# Shaping a nanobody against a plant epsin domain

How does a binder cover a surface where greasy side chains lie among lysines, arginines and glutamates? It must shield hydrocarbon from water without stranding the charges next door. That is the problem posed by this mostly helical site on an epsin domain from the flowering plant group Pentapetalae.

The target sequence is: MEIHGHQKHVPWESYQRAAFEVDDYWRIVEILHQRLSKFDKKNWRVSYKALLLLEHLLTHGPLRISEEFLTDKHVIKETGNFEYIDERGFNWGLSIRKLSERISKLLENETFLKEERARARQLTSWD

The starting nanobody is: QVQLQESGGGLVQAGSSLRLACAATGSRINFHVIGWYRQAPGKQRGMVAIILGETITQYADSVKGRFTISRDNAKNTVYLQMNSLKPEDTATYYCHAERFLIVGGSLVDYEYWGQGTQVTVSS

A model of the two together, with the target as the first chain:
């Protein structure tokens, strides 16, 4: 827990194209730990977005980020037990379970992680 | 400035196929969610198919087995392959993307929509 605020507000324009720059790494890690540890069925979308951002960081961020989230493996797997089908028949619980299973595999299997990171770098472009 | 541009719509007979494309310009292809929605006259806009993160897909029940969403990040493009088209698939199809950032300790959601492309399926 941070005793002093380092940056209270950062305008979104400053991070618009640089959301995963190295100097923001530890702030992002801290916020993700908080969001992953507090799964709430009423606010499941917060956890869902945190999982999506974590998946992106694992494939596009610094290689060492997987070590930061090894302690969250249990919580991530438990998020996959969420069940919710919306009024249009979309199974959000299934999608979140698939996402949690992929993240667990990325965290637990170094070879798979490196392969997925290589694929992601081929797919990322600036123009 | 991020822009999404759909193409590939048109008028076809039932049973035909179409391939919609959504090209993203002005940004990296690191959207956390990207997909297709559709809206028929007199109906609410509904989700058709989405990609969550890199590989996770979901489809509306009405299109499962007939439609396939895919992504070609080398071309910065998302596709919707629509096979065995039915008159019920007639709609304006919209490309949709979301990107998440952490701003001031909050997870902020940025949303983008294309202008839409018309698909009309005749009997």
């Amino acid at each position: 827990m941070e005793i002093h605020g380092h940056q209270k507000h950062v305008p979104w324009e400053s991070y618009q194209r640089a959301a995963f720059e190295v100097d923001d790494y530890w702030r992002i890690v801290e916020i993700l730990h908080q969001r992953l540890s507090k799964f709430d069925k009423k606010n499941w979308r917060v956890s869902y977005k945190a999982l999506l951002l974590l998946e992106h960081l694992l494939t596009h961020g610094p290689l060492r980020i997987s070590e930061e989230f090894l302690t969250d493996k249990h919580v991530i797997k438990e998020t996959g037990n969420f069940e919710y089908i919306d009024e249009r028949g979309f199974n959000w619980g299934l999608s979140i379970r698939k996402l949690s299973e992929r993240i667990s595999k990325l965290l637990e299997n170094e070879t798979f992680l490196k392969e997925e990171r290589a694929r992601a770098r081929q797919l990322t472009s600036w123009d | 400035q991020v822009q999404l541009q759909e193409s590939g719509g048109g008028l076809v007979q039932a049973g035909s196929s179409l391939r919609l494309a959504c090209a993203a310009t002005g940004s990296r292809i690191n959207f956390h969610v990207i997909g297709w929605y559709r809206q028929a006259p007199g109906k609410q806009r509904g989700m058709v198919a989405i990609i969550l993160g890199e590989t996770i897909t979901q489809y509306a029940d009405s299109v499962k087995g007939r439609f396939t969403i895919s992504r070609d990040n080398a071309k910065n493009t998302v596709y919707l392959q629509m096979n065995s088209l039915k008159p019920e698939d007639t709609a304006t199809y919209y490309c949709h993307a979301e990107r998440f950032l952490i701003v001031g300790g909050s997870l902020v959601d940025y949303e983008y929509w294309g202008q839409g492309t018309q698909v009309t399926v005749s009997s």

Every structure and ranking here comes from computation, with no affinity measured. Residues are numbered sequentially along each chain, not by an antibody scheme. Each candidate is compared with the parent sequence, the best design so far.

## Around the three binding loops

What does G53A do in CDR2, where the binder's glycine only grazes target Leu52 and Glu55? The candidate ranks far better and becomes the parent sequence. Ala53 rests against target Glu55, and the binder shifts, bringing its Leu52 against target Leu52 and its Gln58 into a hydrogen bond with target Lys98. The methyl group probably fills a small gap and steadies the loop.

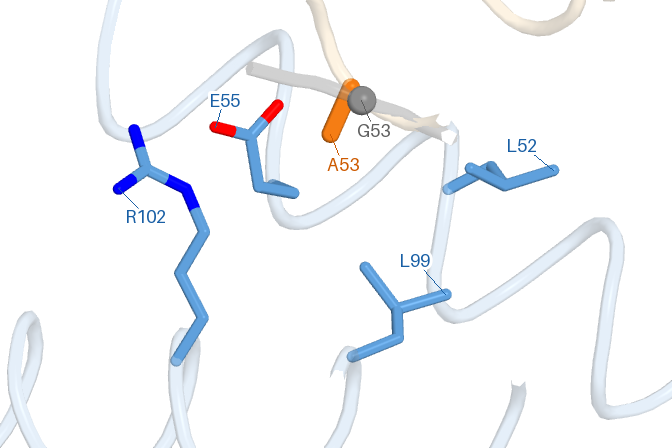
G53A, with the old residue in gray, the new in orange, and target Leu52, Glu55, Leu99 and Arg102 in blue. Throughout, dashed lines are the polar contacts of just the one model drawn; the discussion ignores those that don't recur across predictions.

How does N30S fare in CDR1, where the asparagine lies against target Thr124? Predicted affinity is far lower. Serine merely brushes target Trp12, and binder Gln58 loses target Leu94 and Lys98 as the pose moves. Asparagine's extra reach may help position the whole binder.

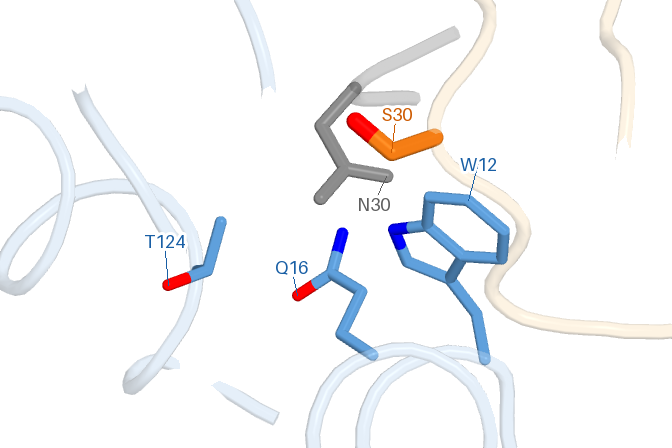
N30S with target Trp12, Gln16 and Thr124.

What about G105P, at a CDR3 glycine that skims target Arg27 and Ile31? It ranks worse. Proline hardly meets target Ile31, while binder Leu101 loses target Val10 and binder Ile102 loses target Leu32. The ring may restrict a backbone shape that those neighbors need.

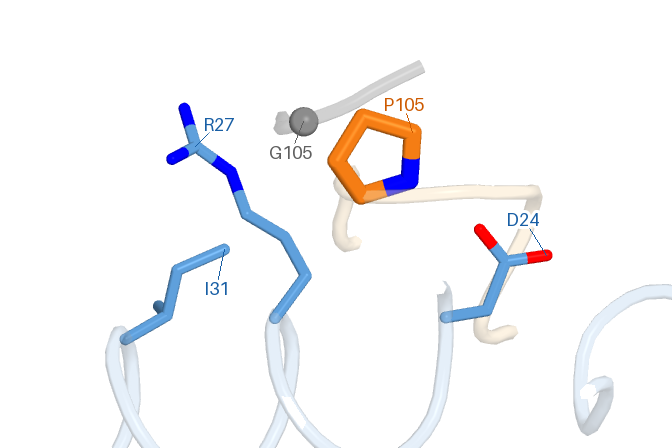
G105P with target Asp24, Arg27 and Ile31.

What follows from T57W in CDR2, where the threonine's backbone hydrogen-bonds to target Lys98? The edit is predicted to be tolerated, with no clear gain, and is not kept. Tryptophan makes the same backbone bond, which probably explains why side-chain size matters so little.

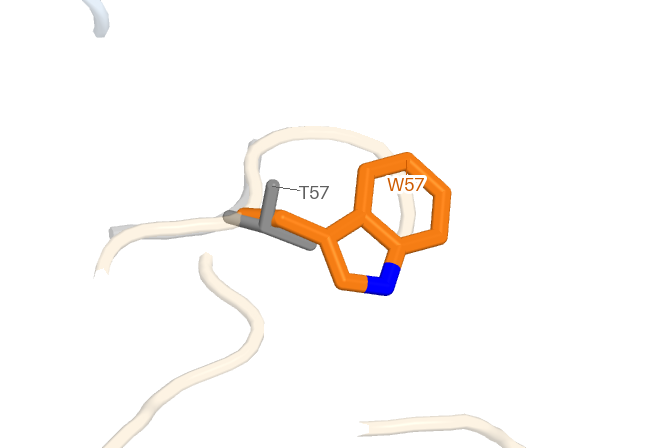
T57W, with no target residue near enough to be drawn.

## CDR3 and CDR1 near the target's amino-terminal region

Binder Arg28 touches target Trp126, binder Leu101 lies on target Val10, Trp12 and Tyr15, and binder Tyr110 meets target His9. Where does R28I+L101V+Y110F rank? Worse than the parent sequence. Ile28 finds no lasting partner, Val101 keeps only target Trp12, and Phe110 moves to target Gln7 and Lys8. Valine's shorter reach is a plausible cause, though no edit is isolated.

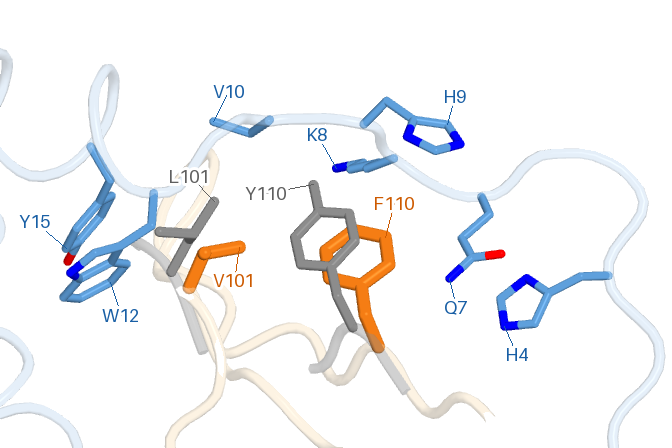
L101V+Y110F with target Gln7, Lys8, His9, Val10, Trp12 and Tyr15.

And H32N+V103G+Y110N, where the histidine touches target Trp12 and His56, the valine target Val10, and the tyrosine target His9? This is predicted to impair binding severely. Asn32 meets target Trp12 and Leu52, Gly103 makes only glancing contact, and Asn110 has no stable partner. Trimming three side chains together may remove too much support, and the binder settles differently.

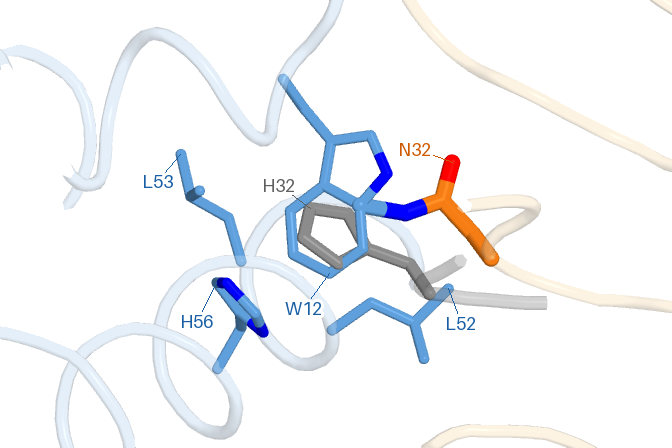
H32N with target Trp12, Leu52, Leu53 and His56.

What if Y110R alone replaces the ring beside target His9? The ranking hardly moves, and the parent sequence stays. Arg110 makes no steady contact, so the tyrosine's seems dispensable. In the shifted pose, binder Glu98 gains a salt bridge to target Lys49 while binder Phe100 leaves that lysine, perhaps an even trade.

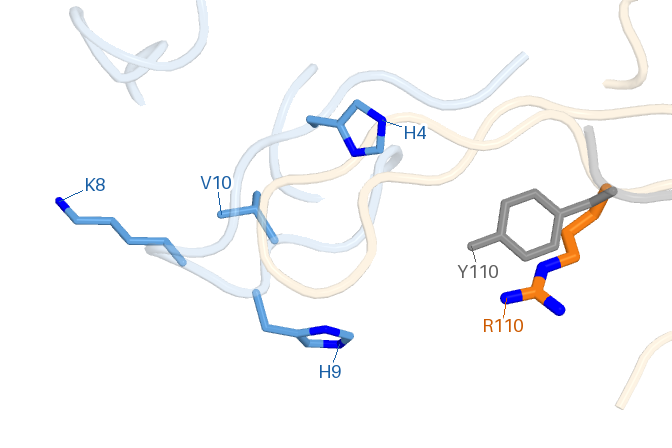
Y110R with target His4, Lys8, His9 and Val10.

Binder Arg99 lies against target Trp12, so what does the charge reversal R99E bring? Predicted affinity is lower. Glutamate scarcely reaches the tryptophan, and the pose changes. An aromatic face generally favors a cation over a carboxylate, which may account for the loss.

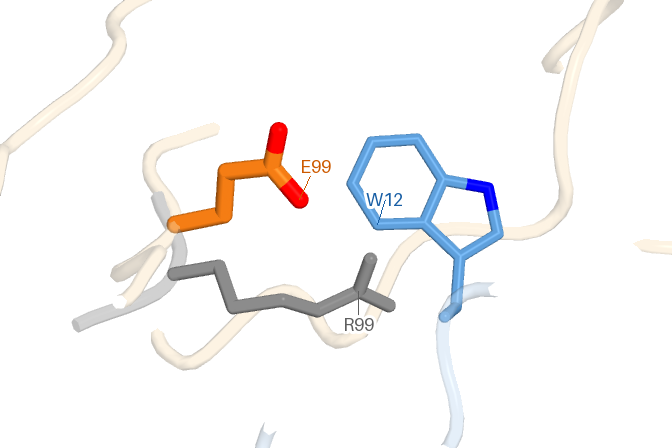
R99E with target Trp12.

Binder Ile102 sits among target Tyr15, Ile28, Ile31, Leu32 and Leu53, while binder Arg28 touches target Trp126 and binder Gly105 skims target Arg27 and Ile31. How does R28T+I102L+G105R compare? It ranks far worse. Of those five partners Leu102 keeps only Tyr15, adding a backbone bond to target Val10, and Thr28 loses steady contact. Arg105 forms a salt bridge with target Glu30. New polar bonds apparently cannot replace the hydrophobic cluster, although any of the edits could drive the rearrangement.

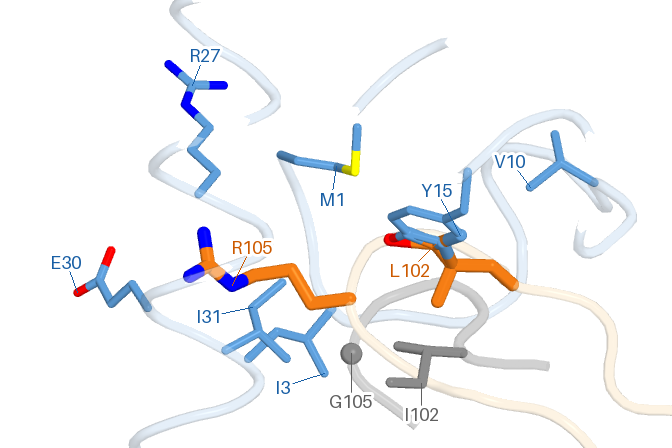
I102L+G105R, with the old binder overlaid on the new pose, near target Val10, Tyr15, Arg27, Glu30 and Ile31.

## The target's central helices

Binder Leu107 in CDR3 touches only target Lys49. What does L107F do? It is predicted to improve binding and is carried forward. Phe107 keeps that lysine and also reaches target Arg35, Ala50 and Leu53. The broad ring likely covers nonpolar surface, including the hydrocarbon stems of the charged residues.

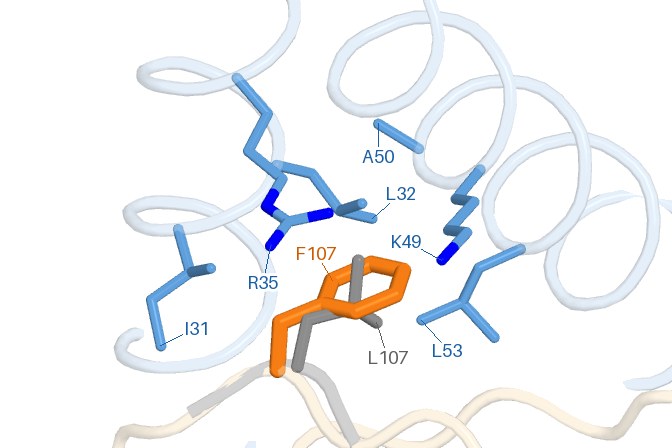
L107F with target Ile31, Leu32, Arg35, Lys49, Ala50 and Leu53.

Binder Leu52 contacts target Tyr48, Leu52 and Ser95, binder Ile102 occupies its hydrophobic cluster, and binder Val103 now has no steady partner. What comes of L52I+I102N+V103M? The combination is predicted to be very damaging. Ile52 ends up at target Phe90, Asn102 leaves the cluster and hydrogen-bonds to target Val10 and Tyr15, and Met103 meets target His9. Displacing two hydrophobic anchors is the likely cost, though their shares cannot be separated.

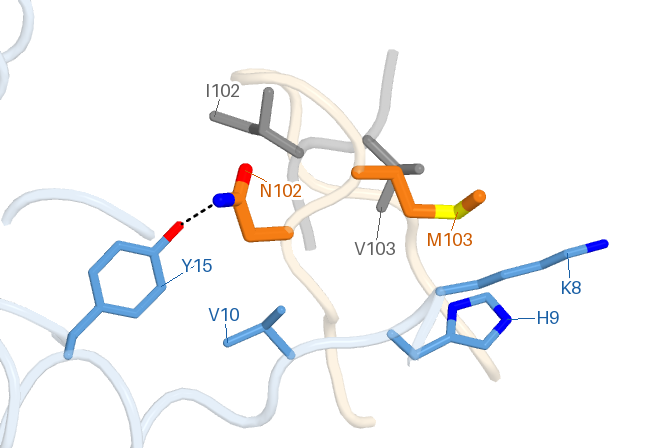
I102N+V103M, with the old binder overlaid on the new pose, near target Lys8, His9, Val10 and Tyr15.

## The CDR2 edge and neighboring CDR1

Binder Thr55 grazes target Arg102 and Arg119, binder Ile56 rests on target Lys98, Leu99 and Arg102, and binder Asp109 forms a salt bridge with target Lys49. How does T55Q+I56V+D109W rank? It ranks worse. Gln55 meets target Arg102 and hydrogen-bonds to target Glu116, but Val56 retains only target Lys98. Trp109 exchanges the salt bridge for packing against target Lys49 and Leu52. Either the lost reach or the lost charge pair could be responsible.

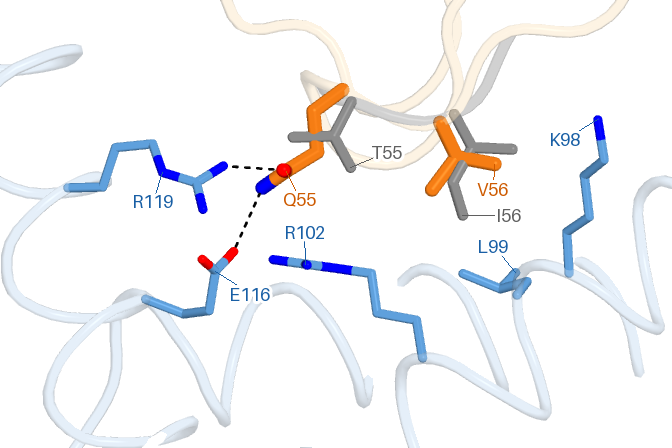
T55Q+I56V with target Lys98, Leu99, Arg102, Glu116 and Arg119.

What does H32N do by itself, replacing the ring against target Trp12 and His56? Predicted affinity is about the same, and the edit is not kept. Asn32 hydrogen-bonds to the backbone of target Leu52, perhaps compensating for lost packing. The drop with H32N+V103G+Y110N therefore probably involves the other edits, though the parent sequence differs.

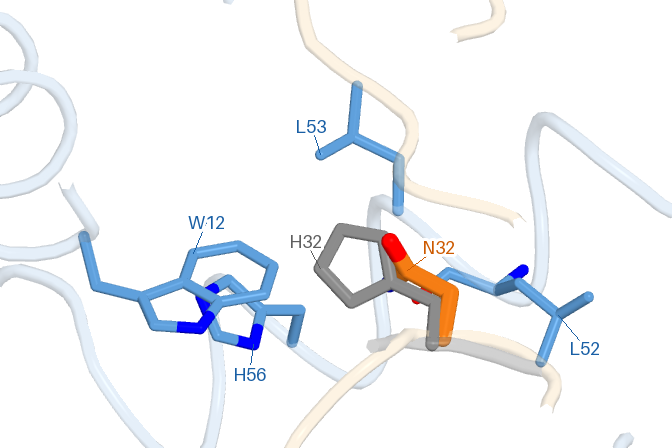
H32N with target Trp12, Leu52, Leu53 and His56.

Binder Gln58 touches target Phe90 and Leu94 and hydrogen-bonds to target Lys98. What happens with T55V+Q58N+F107L, which also replaces the lightly engaged threonine and the ring spanning target Arg35, Lys49, Ala50 and Leu53? The candidate ranks level with the parent sequence, which stays. Val55 lies against target Arg102 and Arg119, and Asn58 hydrogen-bonds to target Ser95 and the backbone of target Asn91. Leu107 reaches only target Lys49, so gains in CDR2 may be offsetting the missing ring.

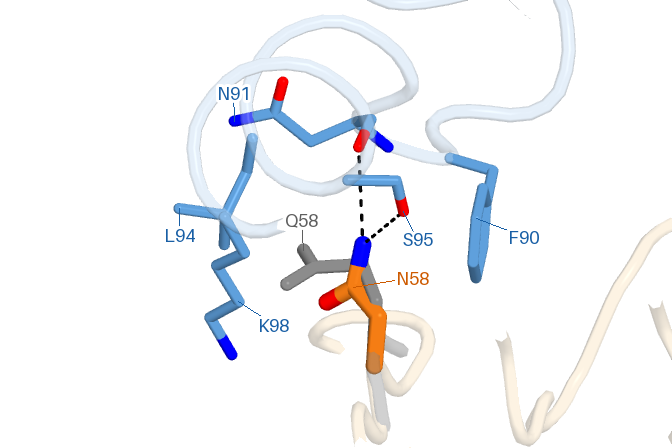
Q58N with target Phe90, Asn91, Leu94, Ser95 and Lys98.

Binder Arg28 now pairs with target Asp127, binder His32 still touches target Trp12 and His56, and binder Tyr110 only brushes target Gln7, Lys8 and Val10. What of R28I+H32N+Y110F? It is predicted to be tolerated, without displacing the parent sequence. Ile28 gives up the salt bridge, Asn32 again bonds to the backbone of target Leu52, and Phe110 meets target Gln7. That bridge seems to be worth little, and suspicion for the earlier R28I+L101V+Y110F result falls on L101V.

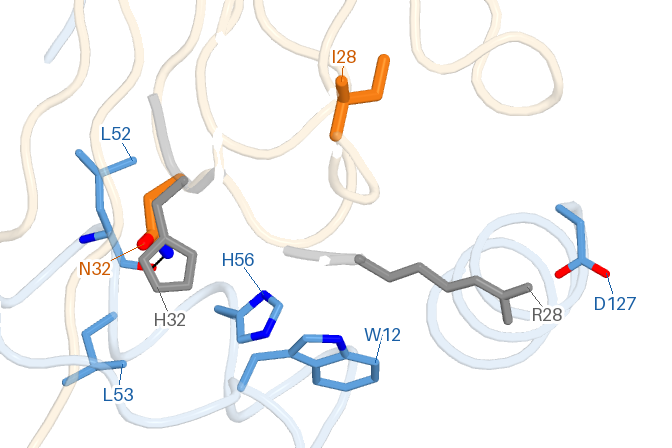
R28I+H32N with target Trp12, Leu52, Leu53, His56 and Asp127.

Binder Val33 leans on target Leu52, binder Thr55 skims target Arg102 and Arg119, and binder Gln58 bonds to target Lys98. How does V33A+T55V+Q58N fare? It is predicted to be advantageous, and all three edits are kept. Ala33 only grazes target Tyr48 and Leu52, while Val55 lies against both arginines. Asn58 bonds to target Asn91 and Ser95 and retains target Phe90 and Leu94. This fits a benefit from the CDR2 pair, but no candidate separates those edits or isolates V33A.

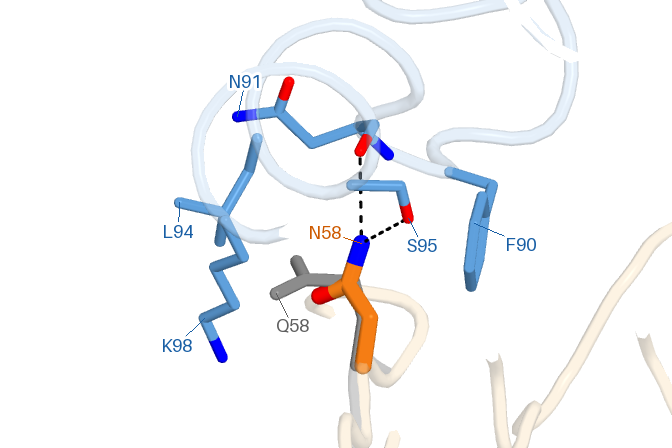
Q58N with target Phe90, Asn91, Leu94, Ser95 and Lys98.

## The whole interface

The best design carries V33A+G53A+T55V+Q58N+L107F. It ranks far better than the start, and its interface is predicted with confidence.

Its sequence is: QVQLQESGGGLVQAGSSLRLACAATGSRINFHAIGWYRQAPGKQRGMVAIILAEVITNYADSVKGRFTISRDNAKNTVYLQMNSLKPEDTATYYCHAERFLIVGGSFVDYEYWGQGTQVTVSS

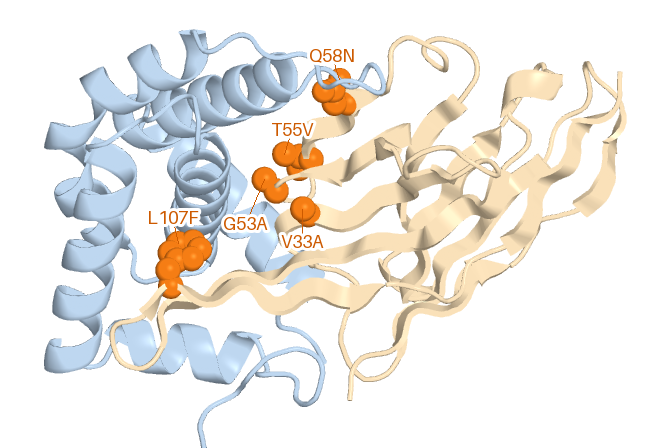
The final complex, with the target pale blue, the binder pale orange, and side chains that differ from the start as orange spheres.

In the binder's CDR3, the predictions favor hydrophobic side chains with enough reach: Leu101 on target Tyr15, Ile102 among target Ile28, Ile31, Leu32 and Leu53, and an aromatic ring at 107. Beside them, they favor keeping positive Arg99 against target Trp12 and, less certainly, negative Asp109 against target Lys49.

In the binder's CDR2, they favor alanine over glycine at 53, flanked by hydrophobic Leu52 and Ile56. Valine at 55 and a short amide at 58 are favored as a set with Ala33 in CDR1, where Asn30 is also worth keeping. Binder positions 28, 32, 57 and 110 appear more forgiving.

The predictions argue against serine at binder position 30, glutamate at 99 and proline at 105. On the weaker evidence of combined edits, they also discourage shortening or reshaping the hydrophobic anchors, or making them polar, even when new hydrogen bonds or salt bridges appear in exchange.